The target is a type II toxin-antitoxin system RelE family toxin from Pseudomonadota, and the sequence shown may be only one domain of it.

Target sequence: MSRSDRFRIAEKLEQLGRNPDDSSLDIKKLEGEPYFRLRVGNWRIIFERHDVVKIIAVEKIKPRGDAYK

Starting nanobody sequence: QVQLQESGGGLVQAGGSLRLSCAASEHGVPLQELGWFRQAPGKEREFVAAIRRDGDSTYYADSVKGRFTISRDNAKRTQYLQMSSLKPEDTAVYYCAASLIAYGPIEEESFPYWGQGTQVTVSS

Predicted complex (target, then binder):
Amino acid sequence: MSRSDRFRIAEKLEQLGRNPDDSSLDIKKLEGEPYFRLRVGNWRIIFERHDVVKIIAVEKIKPRGDAYK
Amino acid sequence: QVQLQESGGGLVQAGGSLRLSCAASEHGVPLQELGWFRQAPGKEREFVAAIRRDGDSTYYADSVKGRFTISRDNAKRTQYLQMSSLKPEDTAVYYCAASLIAYGPIEEESFPYWGQGTQVTVSS
Repeated sequence: MSRSDRFRIAEKLEQLGRNPDDSSLDIKKLEGEPYFRLRVGNWRIIFERHDVVKIIAVEKIKPRGDAYK
Repeated sequence: QVQLQESGGGLVQAGGSLRLSCAASEHGVPLQELGWFRQAPGKEREFVAAIRRDGDSTYYADSVKGRFTISRDNAKRTQYLQMSSLKPEDTAVYYCAASLIAYGPIEEESFPYWGQGTQVTVSS
């Protein structure tokens, strides 16, 4: 994970913590799961939201179609 | 923005003990990775210890293993570094560091948030 990605993720997570309903955040609810996914560039952060946002996982998104071009 | 404040630094004799504390400002996402780094005069800042979100995953530099213990109190948003069997070579400014994620290797670049540092001086 690059330094710039770490700073960008930190900024987005601060925004998430201030307002989990912020429409500028790329959030989707995962079907059949009690979790949400925040996308930041090529990364996705899996989290729960109750009274406090709780980070569950951080994953790198692998571009399927463009990875070998 | 997450703000970190160290405390507990000071002057101690070799063989002594000291406990450092680091308090984090309120933020809406729990910190996932907490660490301590130190910088001695004329040297580069080096890793000392880290702890990840579950409280069971702790990491130490070889130079401090068996002498230093990192811990956290999530309810207080505070981390601690218990230092024992202190040596003059432990003399440095100690910085606490934090991240909202725990991912990949633990290194200085893993931490976007830093305290201003607290001086620890170990006299012979």

Every structure and every binding outcome on this page is computed, by judging modelled interfaces, and none of it is measured.

### Mutant 1: Y to L at position 103

The binder bearing Y to L at position 103 is predicted to engage the target less tightly than the reference does, which here is the starting nanobody. Positions are counted straight along the chain, and 103 lies in CDR3. In the reference, binder Y103 lies against target M1, W43 and V58, and its backbone hydrogen-bonds to target R6. The model gives no reliable view of L103. Leucine is greasy but has no aromatic ring, so it probably fills this patch less well. The start remains the reference.

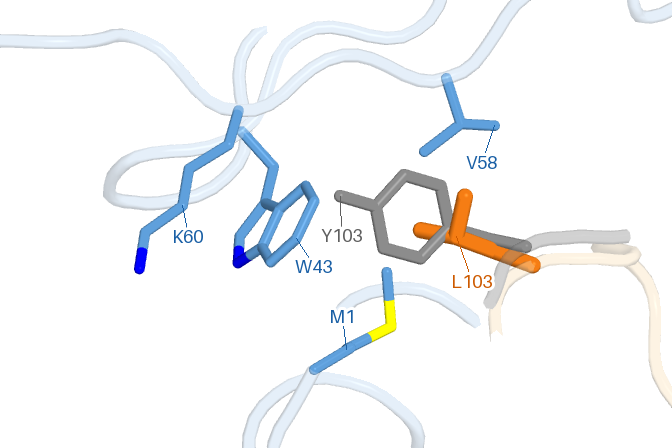
Close-up of Y to L at position 103, old side chain gray and new one orange, with target residues M1, W43, V58 and K60 in blue. In every panel, a dashed line is a polar contact in that particular model; a bond that most other predictions lack is treated as absent in the text.

### Mutant 2: R to M at 53, L to V at 100, Y to R at 103

After R to M at position 53, L to V at position 100 and Y to R at position 103, the binder is expected to show a large loss in affinity relative to the reference. In the reference, the side chain of binder R53, in CDR2, hydrogen-bonds to the backbone of target I55, and binder L100, in CDR3, rests on target L13. Y103 has the contacts described above. No new contact can be read with confidence. A charged arginine is probably a poor match for the largely nonpolar patch under position 103, but the three swaps can't be separated. None is kept.

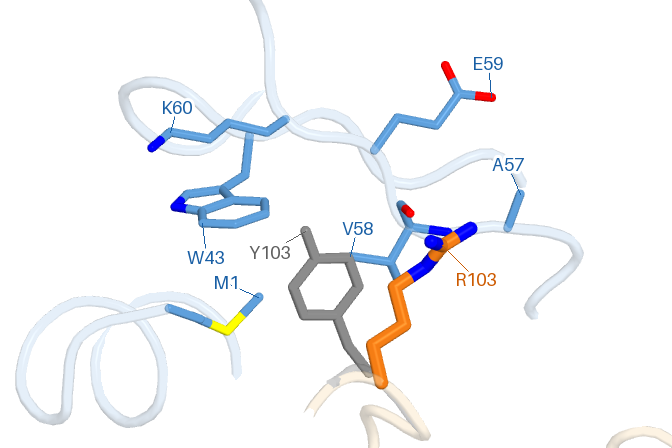
Close-up of Y to R at position 103, the mutant laid onto the earlier design's pose, with target residues M1, W43, A57, V58, E59 and K60.

### Mutant 3: S to G at position 110

Following S to G at position 110, this binder is predicted to bind the target much less tightly. Binder S110, in CDR3, makes only slight contact with target R6, and the pose of G110 is too uncertain to interpret. So small a contact doesn't account for so large a loss, and the cause stays open. The start is still the reference.

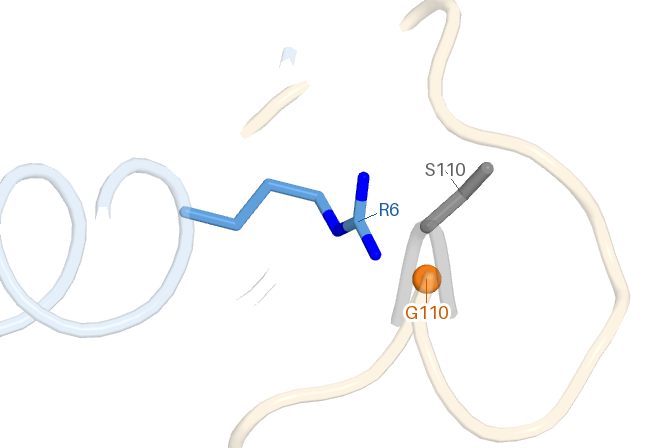
Close-up of S to G at position 110, with target residue R6.

### Mutant 4: Y to W at 103, S to I at 110, P to I at 112

Our calculations indicate that Y to W at position 103, S to I at position 110 and P to I at position 112 together strongly disfavor complex formation with the target. Binder P112, also in CDR3, packs against target F7 and A10 in the reference. The other two positions have the contacts already described, and the model doesn't settle where the new side chains go. All three are bulkier than what they replace, so crowding is a plausible cause, though no single swap can be blamed. The start carries on unchanged.

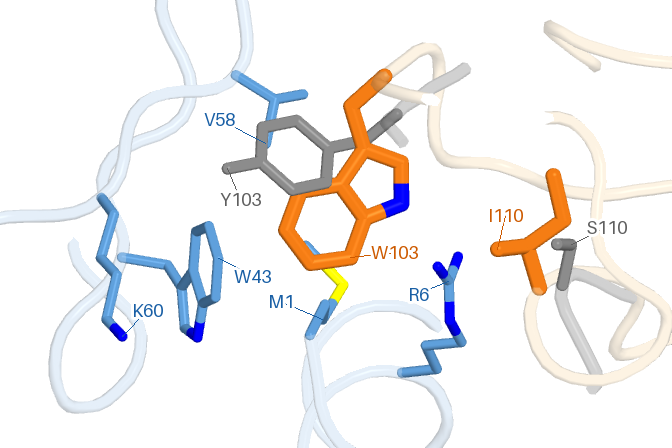
Close-up of Y to W at position 103 and S to I at position 110, the mutant laid onto the earlier design's pose, with target residues M1, R6, W43, V58 and K60.

### Mutant 5: Y to I at position 103

Under Y to I at position 103, predicted affinity for the target goes down. The reference tyrosine covers target M1, W43 and V58, and the replacement has no dependable modelled position. Like leucine, isoleucine is nonpolar but lacks the ring, which suggests that greasiness alone is not enough here. The reference keeps Y103.

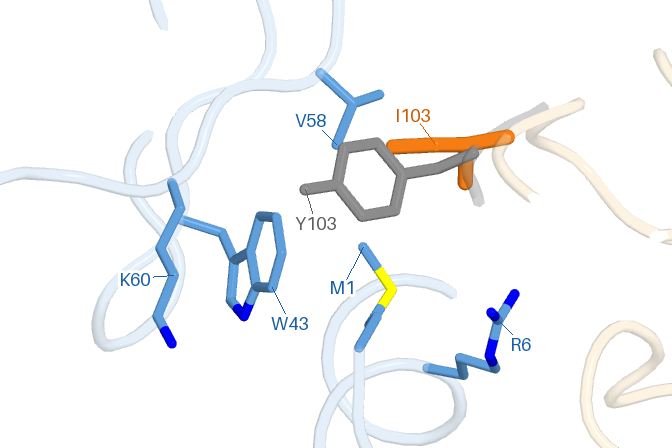
Close-up of Y to I at position 103, with target residues M1, R6, W43, V58 and K60.

### Mutant 6: L to R at position 100

Entry for L to R at position 100; relative to the reference, predicted binding deteriorates sharply. Binder L100 sits on target L13, a nonpolar side chain, and the contacts of R100 can't be read with confidence. Placing a charge against that leucine is a likely cost, one that the acidic target E14 next to it evidently doesn't repay. L100 stays.

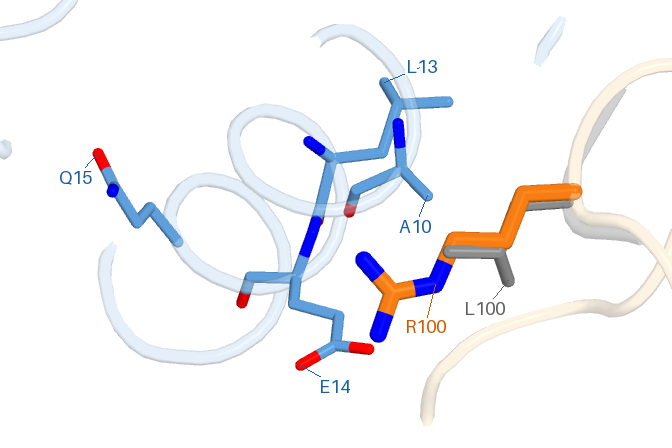
Close-up of L to R at position 100, the mutant laid onto the earlier design's pose, with target residues A10, L13, E14 and Q15.

### Mutant 7: G to R at position 28

The binder bearing G to R at position 28 is predicted to engage the target about as tightly as the reference does. Binder G28, in CDR1, lightly touches target G17, V52 and V53. R28 lies more fully against G17 and gains no modelled hydrogen bond or salt bridge, so the added contact may simply be too small to matter. The swap is not carried forward.

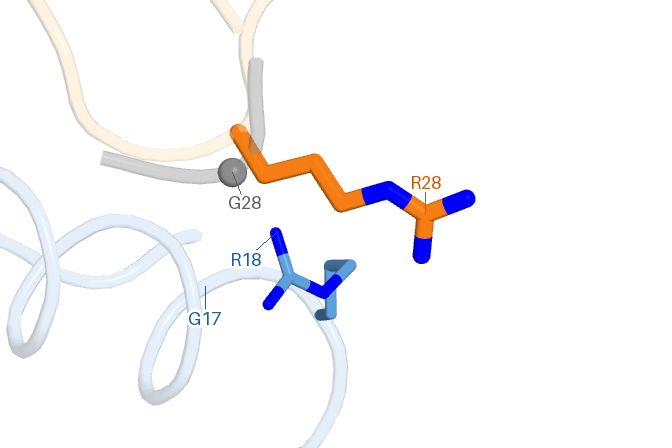
Close-up of G to R at position 28, with target residues G17 and R18.

### Mutant 8: S to T at 99, Y to Q at 103, P to D at 112

After S to T at position 99, Y to Q at position 103 and P to D at position 112, the binder is expected to show a large loss in affinity relative to the reference. Binder S99, in CDR3, has no lasting contact with the target, while Y103 and P112 both pack against it. The new contacts are not modelled reliably. Two packing residues give way to polar or charged ones, a likely cause, though their shares can't be told apart. The start stays the reference.

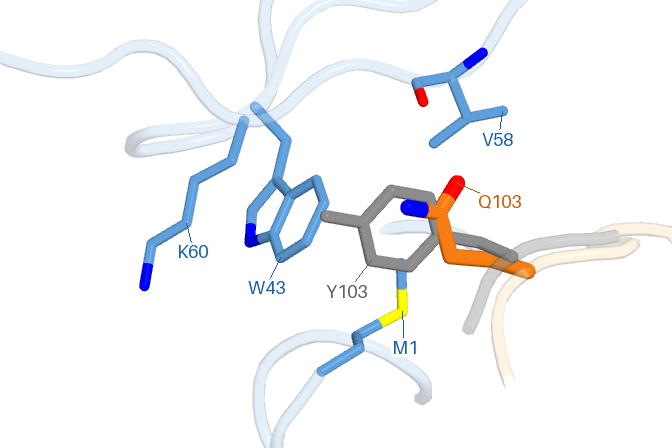
Close-up of Y to Q at position 103, with target residues M1, W43, V58 and K60.

### Mutant 9: L to Y at position 100

Following L to Y at position 100, this binder is predicted to bind the target more tightly. Binder L100 packs on target L13 alone, whereas Y100 covers both L13 and E14. Elsewhere, the backbone of binder V2 gains a hydrogen bond to target E14, and the side chain of binder Q32 gains one to the backbone of target I55. Tyrosine's larger, partly polar side chain probably suits a spot where a greasy residue adjoins an acidic one. This mutant becomes the reference.

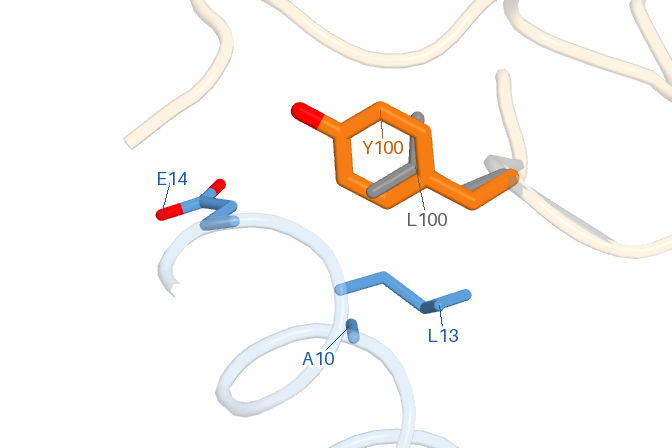
Close-up of L to Y at position 100, with target residues A10, L13 and E14.

### Mutant 10: G to Y at 28, R to E at 53, Y to R at 113

Our calculations indicate that G to Y at position 28, R to E at position 53 and Y to R at position 113 together favor complex formation with the target. Binder Y28 packs on target G17 and R18, where glycine made only light contact with G17 and V53. Position 53 has no steady contact before or after. In CDR3, binder Y113 packs on target A10 and E14 and hydrogen-bonds to E14, and R113 replaces this with a salt bridge to E14. The opposite charges offer a sensible reason, but the gain belongs to the set. All three swaps join Y100 in the new reference.

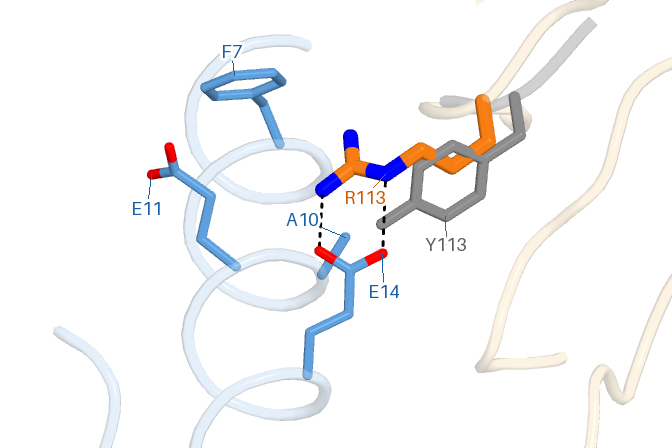
Close-up of Y to R at position 113, with target residues F7, A10, E11 and E14.

### Mutant 11: Y to L at 100, I to L at 101, E to T at 109

Under Y to L at position 100, I to L at position 101 and E to T at position 109, predicted affinity for the target drops steeply. L100 still packs on target L13 and E14 but gives up tyrosine's contact with A10 and its hydrogen bond to E14. Binder I101 packs on target M1, I9 and V58, and L101 trades V58 for L13. The backbone hydrogen bond from binder E109 to target R6 disappears, as do the contacts of V29 with target V53 and I55 and the Q32 bond to the I55 backbone. The lost polar contacts probably contribute, in shares that can't be assigned. The reference is unchanged.

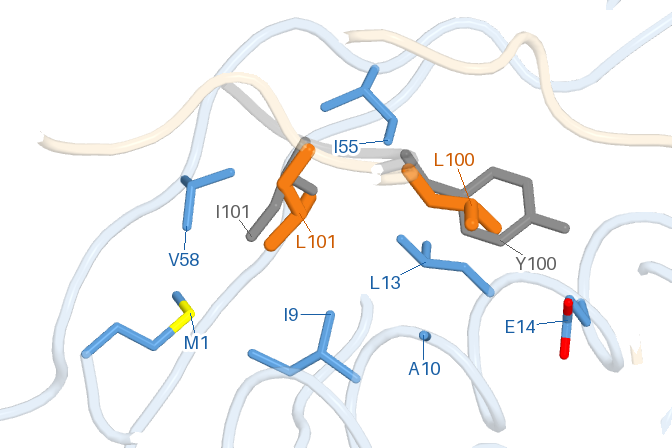
Close-up of I to L at position 101 and Y to L at position 100, with target residues M1, I9, A10, L13, E14, I55 and V58.

### Mutant 12: P to D at position 112

Entry for P to D at position 112; relative to the reference, predicted binding deteriorates sharply. Binder P112 packs on target A10, while D112 leaves it and only grazes target R6. The backbone of binder S110 gains a hydrogen bond to R6, but Q32 loses its bond to the I55 backbone. A charged side chain is probably a poor stand-in for nonpolar packing on alanine. P112 is retained.

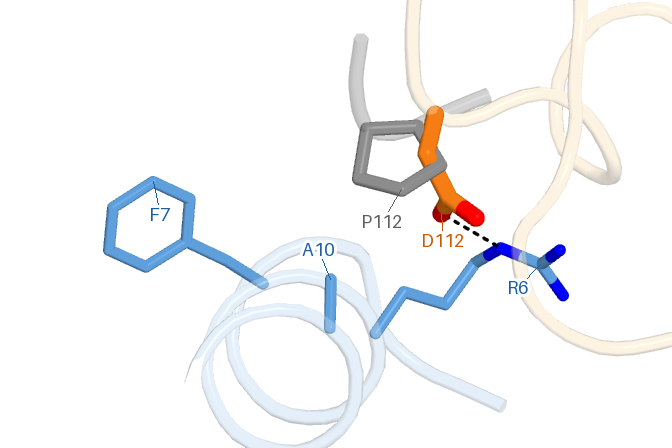
Close-up of P to D at position 112, with target residues R6, F7 and A10.

### Mutant 13: P to E at position 112

The binder bearing P to E at position 112 is predicted to engage the target less tightly than the reference does. E112 keeps the packing on target A10 and adds a salt bridge with target R6. Several CDR1 contacts appear too, yet Q32 loses its bond to the I55 backbone, Y103 leaves target V58, and the backbone of E109 no longer bonds to R6. The new salt bridge apparently doesn't make up for those losses. The reference keeps its proline.

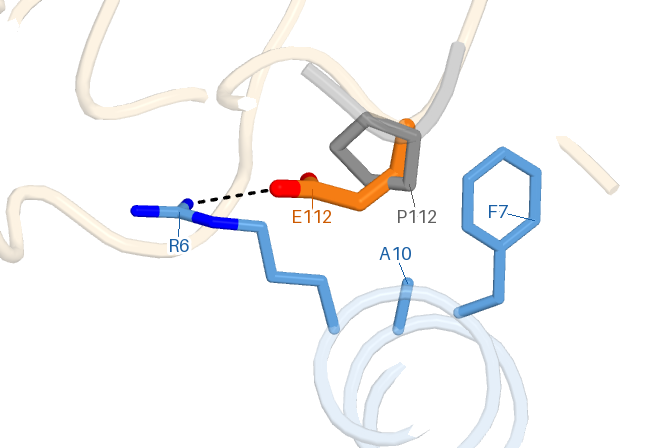
Close-up of P to E at position 112, with target residues R6, F7 and A10.

### Mutant 14: I to P at position 101

After I to P at position 101, the binder is expected to show a large loss in affinity relative to the reference. I101 packs on target M1, I9 and V58, but P101 touches only target I55. The Q32 bond to the I55 backbone and the E109 backbone bond to R6 go as well. Losing a nonpolar side chain from a nonpolar pocket is the likely reason. I101 stays.

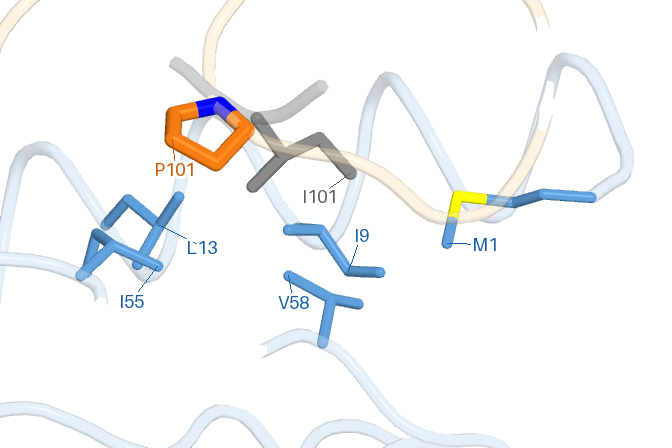
Close-up of I to P at position 101, with target residues M1, I9, L13, I55 and V58.

### Mutant 15: S to Y at position 110

Following S to Y at position 110, this binder is predicted to bind the target much less tightly. Where S110 only skims target R6, Y110 packs against it. Meanwhile binder I101 leaves target M1 and I9 for L13, and Q32 loses its bond to the I55 backbone. The larger side chain probably displaces neighbors that matter more. The reference keeps S110.

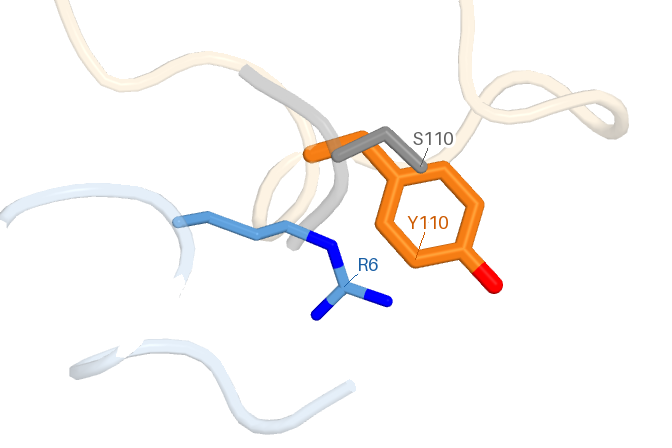
Close-up of S to Y at position 110, with target residue R6.

### Mutant 16: P to V at position 30

Our calculations indicate that P to V at position 30 favors complex formation with the target. Binder P30, in CDR1, has only a light contact with target V53. V30 packs on target A57 and forms a backbone-to-backbone hydrogen bond with target I56. Y28 gains a similar bond with I56, and V29 moves from target V53 and I55 to L13 and I56. The Q32 bond to the I55 backbone is lost. Valine's backbone can hydrogen-bond in ways proline's can't, which probably helps along this strand. The swap enters the reference.

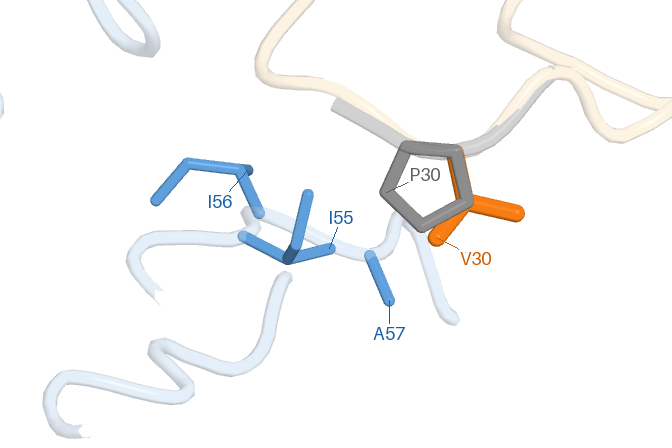
Close-up of P to V at position 30, the old binder laid onto the new pose, with target residues I55, I56 and A57.

### Mutant 17: Y to S at 28, Y to G at 103, S to G at 110

Under Y to S at position 28, Y to G at position 103 and S to G at position 110, predicted affinity for the target falls heavily. S28 keeps target G17 but loses R18, and G103 has no steady contact where Y103 packs on target M1, W43 and I61. G110 still grazes R6. The whole pose shifts, and the backbone bonds of positions 28 and 30 move from target I56 to V53. Removing two aromatic side chains probably loosens the fit, though the swaps can't be ranked. The reference stands.

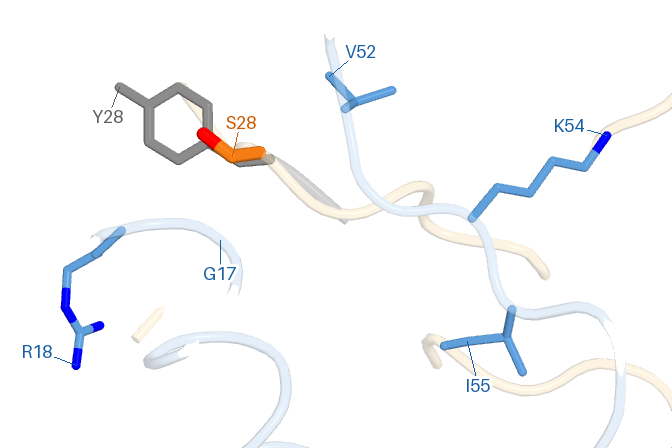
Close-up of Y to S at position 28, with target residues G17, R18, V52, K54 and I55.

### Best design

The best design is mutant 16, which carries Y28, V30, E53, Y100 and R113. It is predicted to bind far better than the start.

Final sequence: QVQLQESGGGLVQAGGSLRLSCAASEHYVVLQELGWFRQAPGKEREFVAAIREDGDSTYYADSVKGRFTISRDNAKRTQYLQMSSLKPEDTAVYYCAASYIAYGPIEEESFPRWGQGTQVTVSS

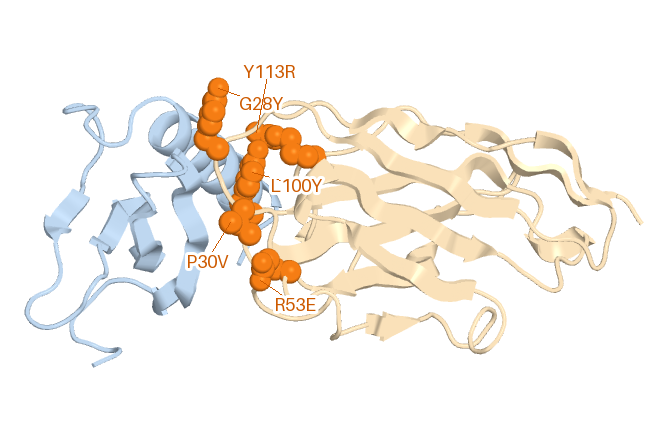
The whole final complex, target pale blue and binder pale orange, with the side chains that differ from the start as orange spheres.

### What this target wants from a binder

The predictions favor a CDR3 that sets nonpolar and aromatic side chains on the target and saves charge for its acidic edge. Position 103 wants tyrosine over target M1 and W43: leucine and isoleucine each fail alone, and tryptophan, arginine, glutamine and glycine fail only in company. Position 101 wants isoleucine, since proline fails alone and leucine fails within a set. Position 100 favors tyrosine beside target L13 and E14, over leucine and especially over arginine.

Position 112 is best left as proline. Aspartate and glutamate both weaken predicted binding, even when glutamate pairs with target R6. Position 110 calls for serine, as both glycine and tyrosine cost a great deal, and the contacts explain the glycine result poorly.

At position 113, arginine facing target E14 looks promising, as does tyrosine at position 28 against target G17 and R18, but both arrived in one set with E53, which touches nothing steadily. Arginine at 28 changes little. At position 30, valine is favored over proline, with backbone pairing to target I56 as the likely benefit. The things to avoid are charge set against the nonpolar patches, bulk at position 110, and any new contact that pulls I101 or Y103 out of place.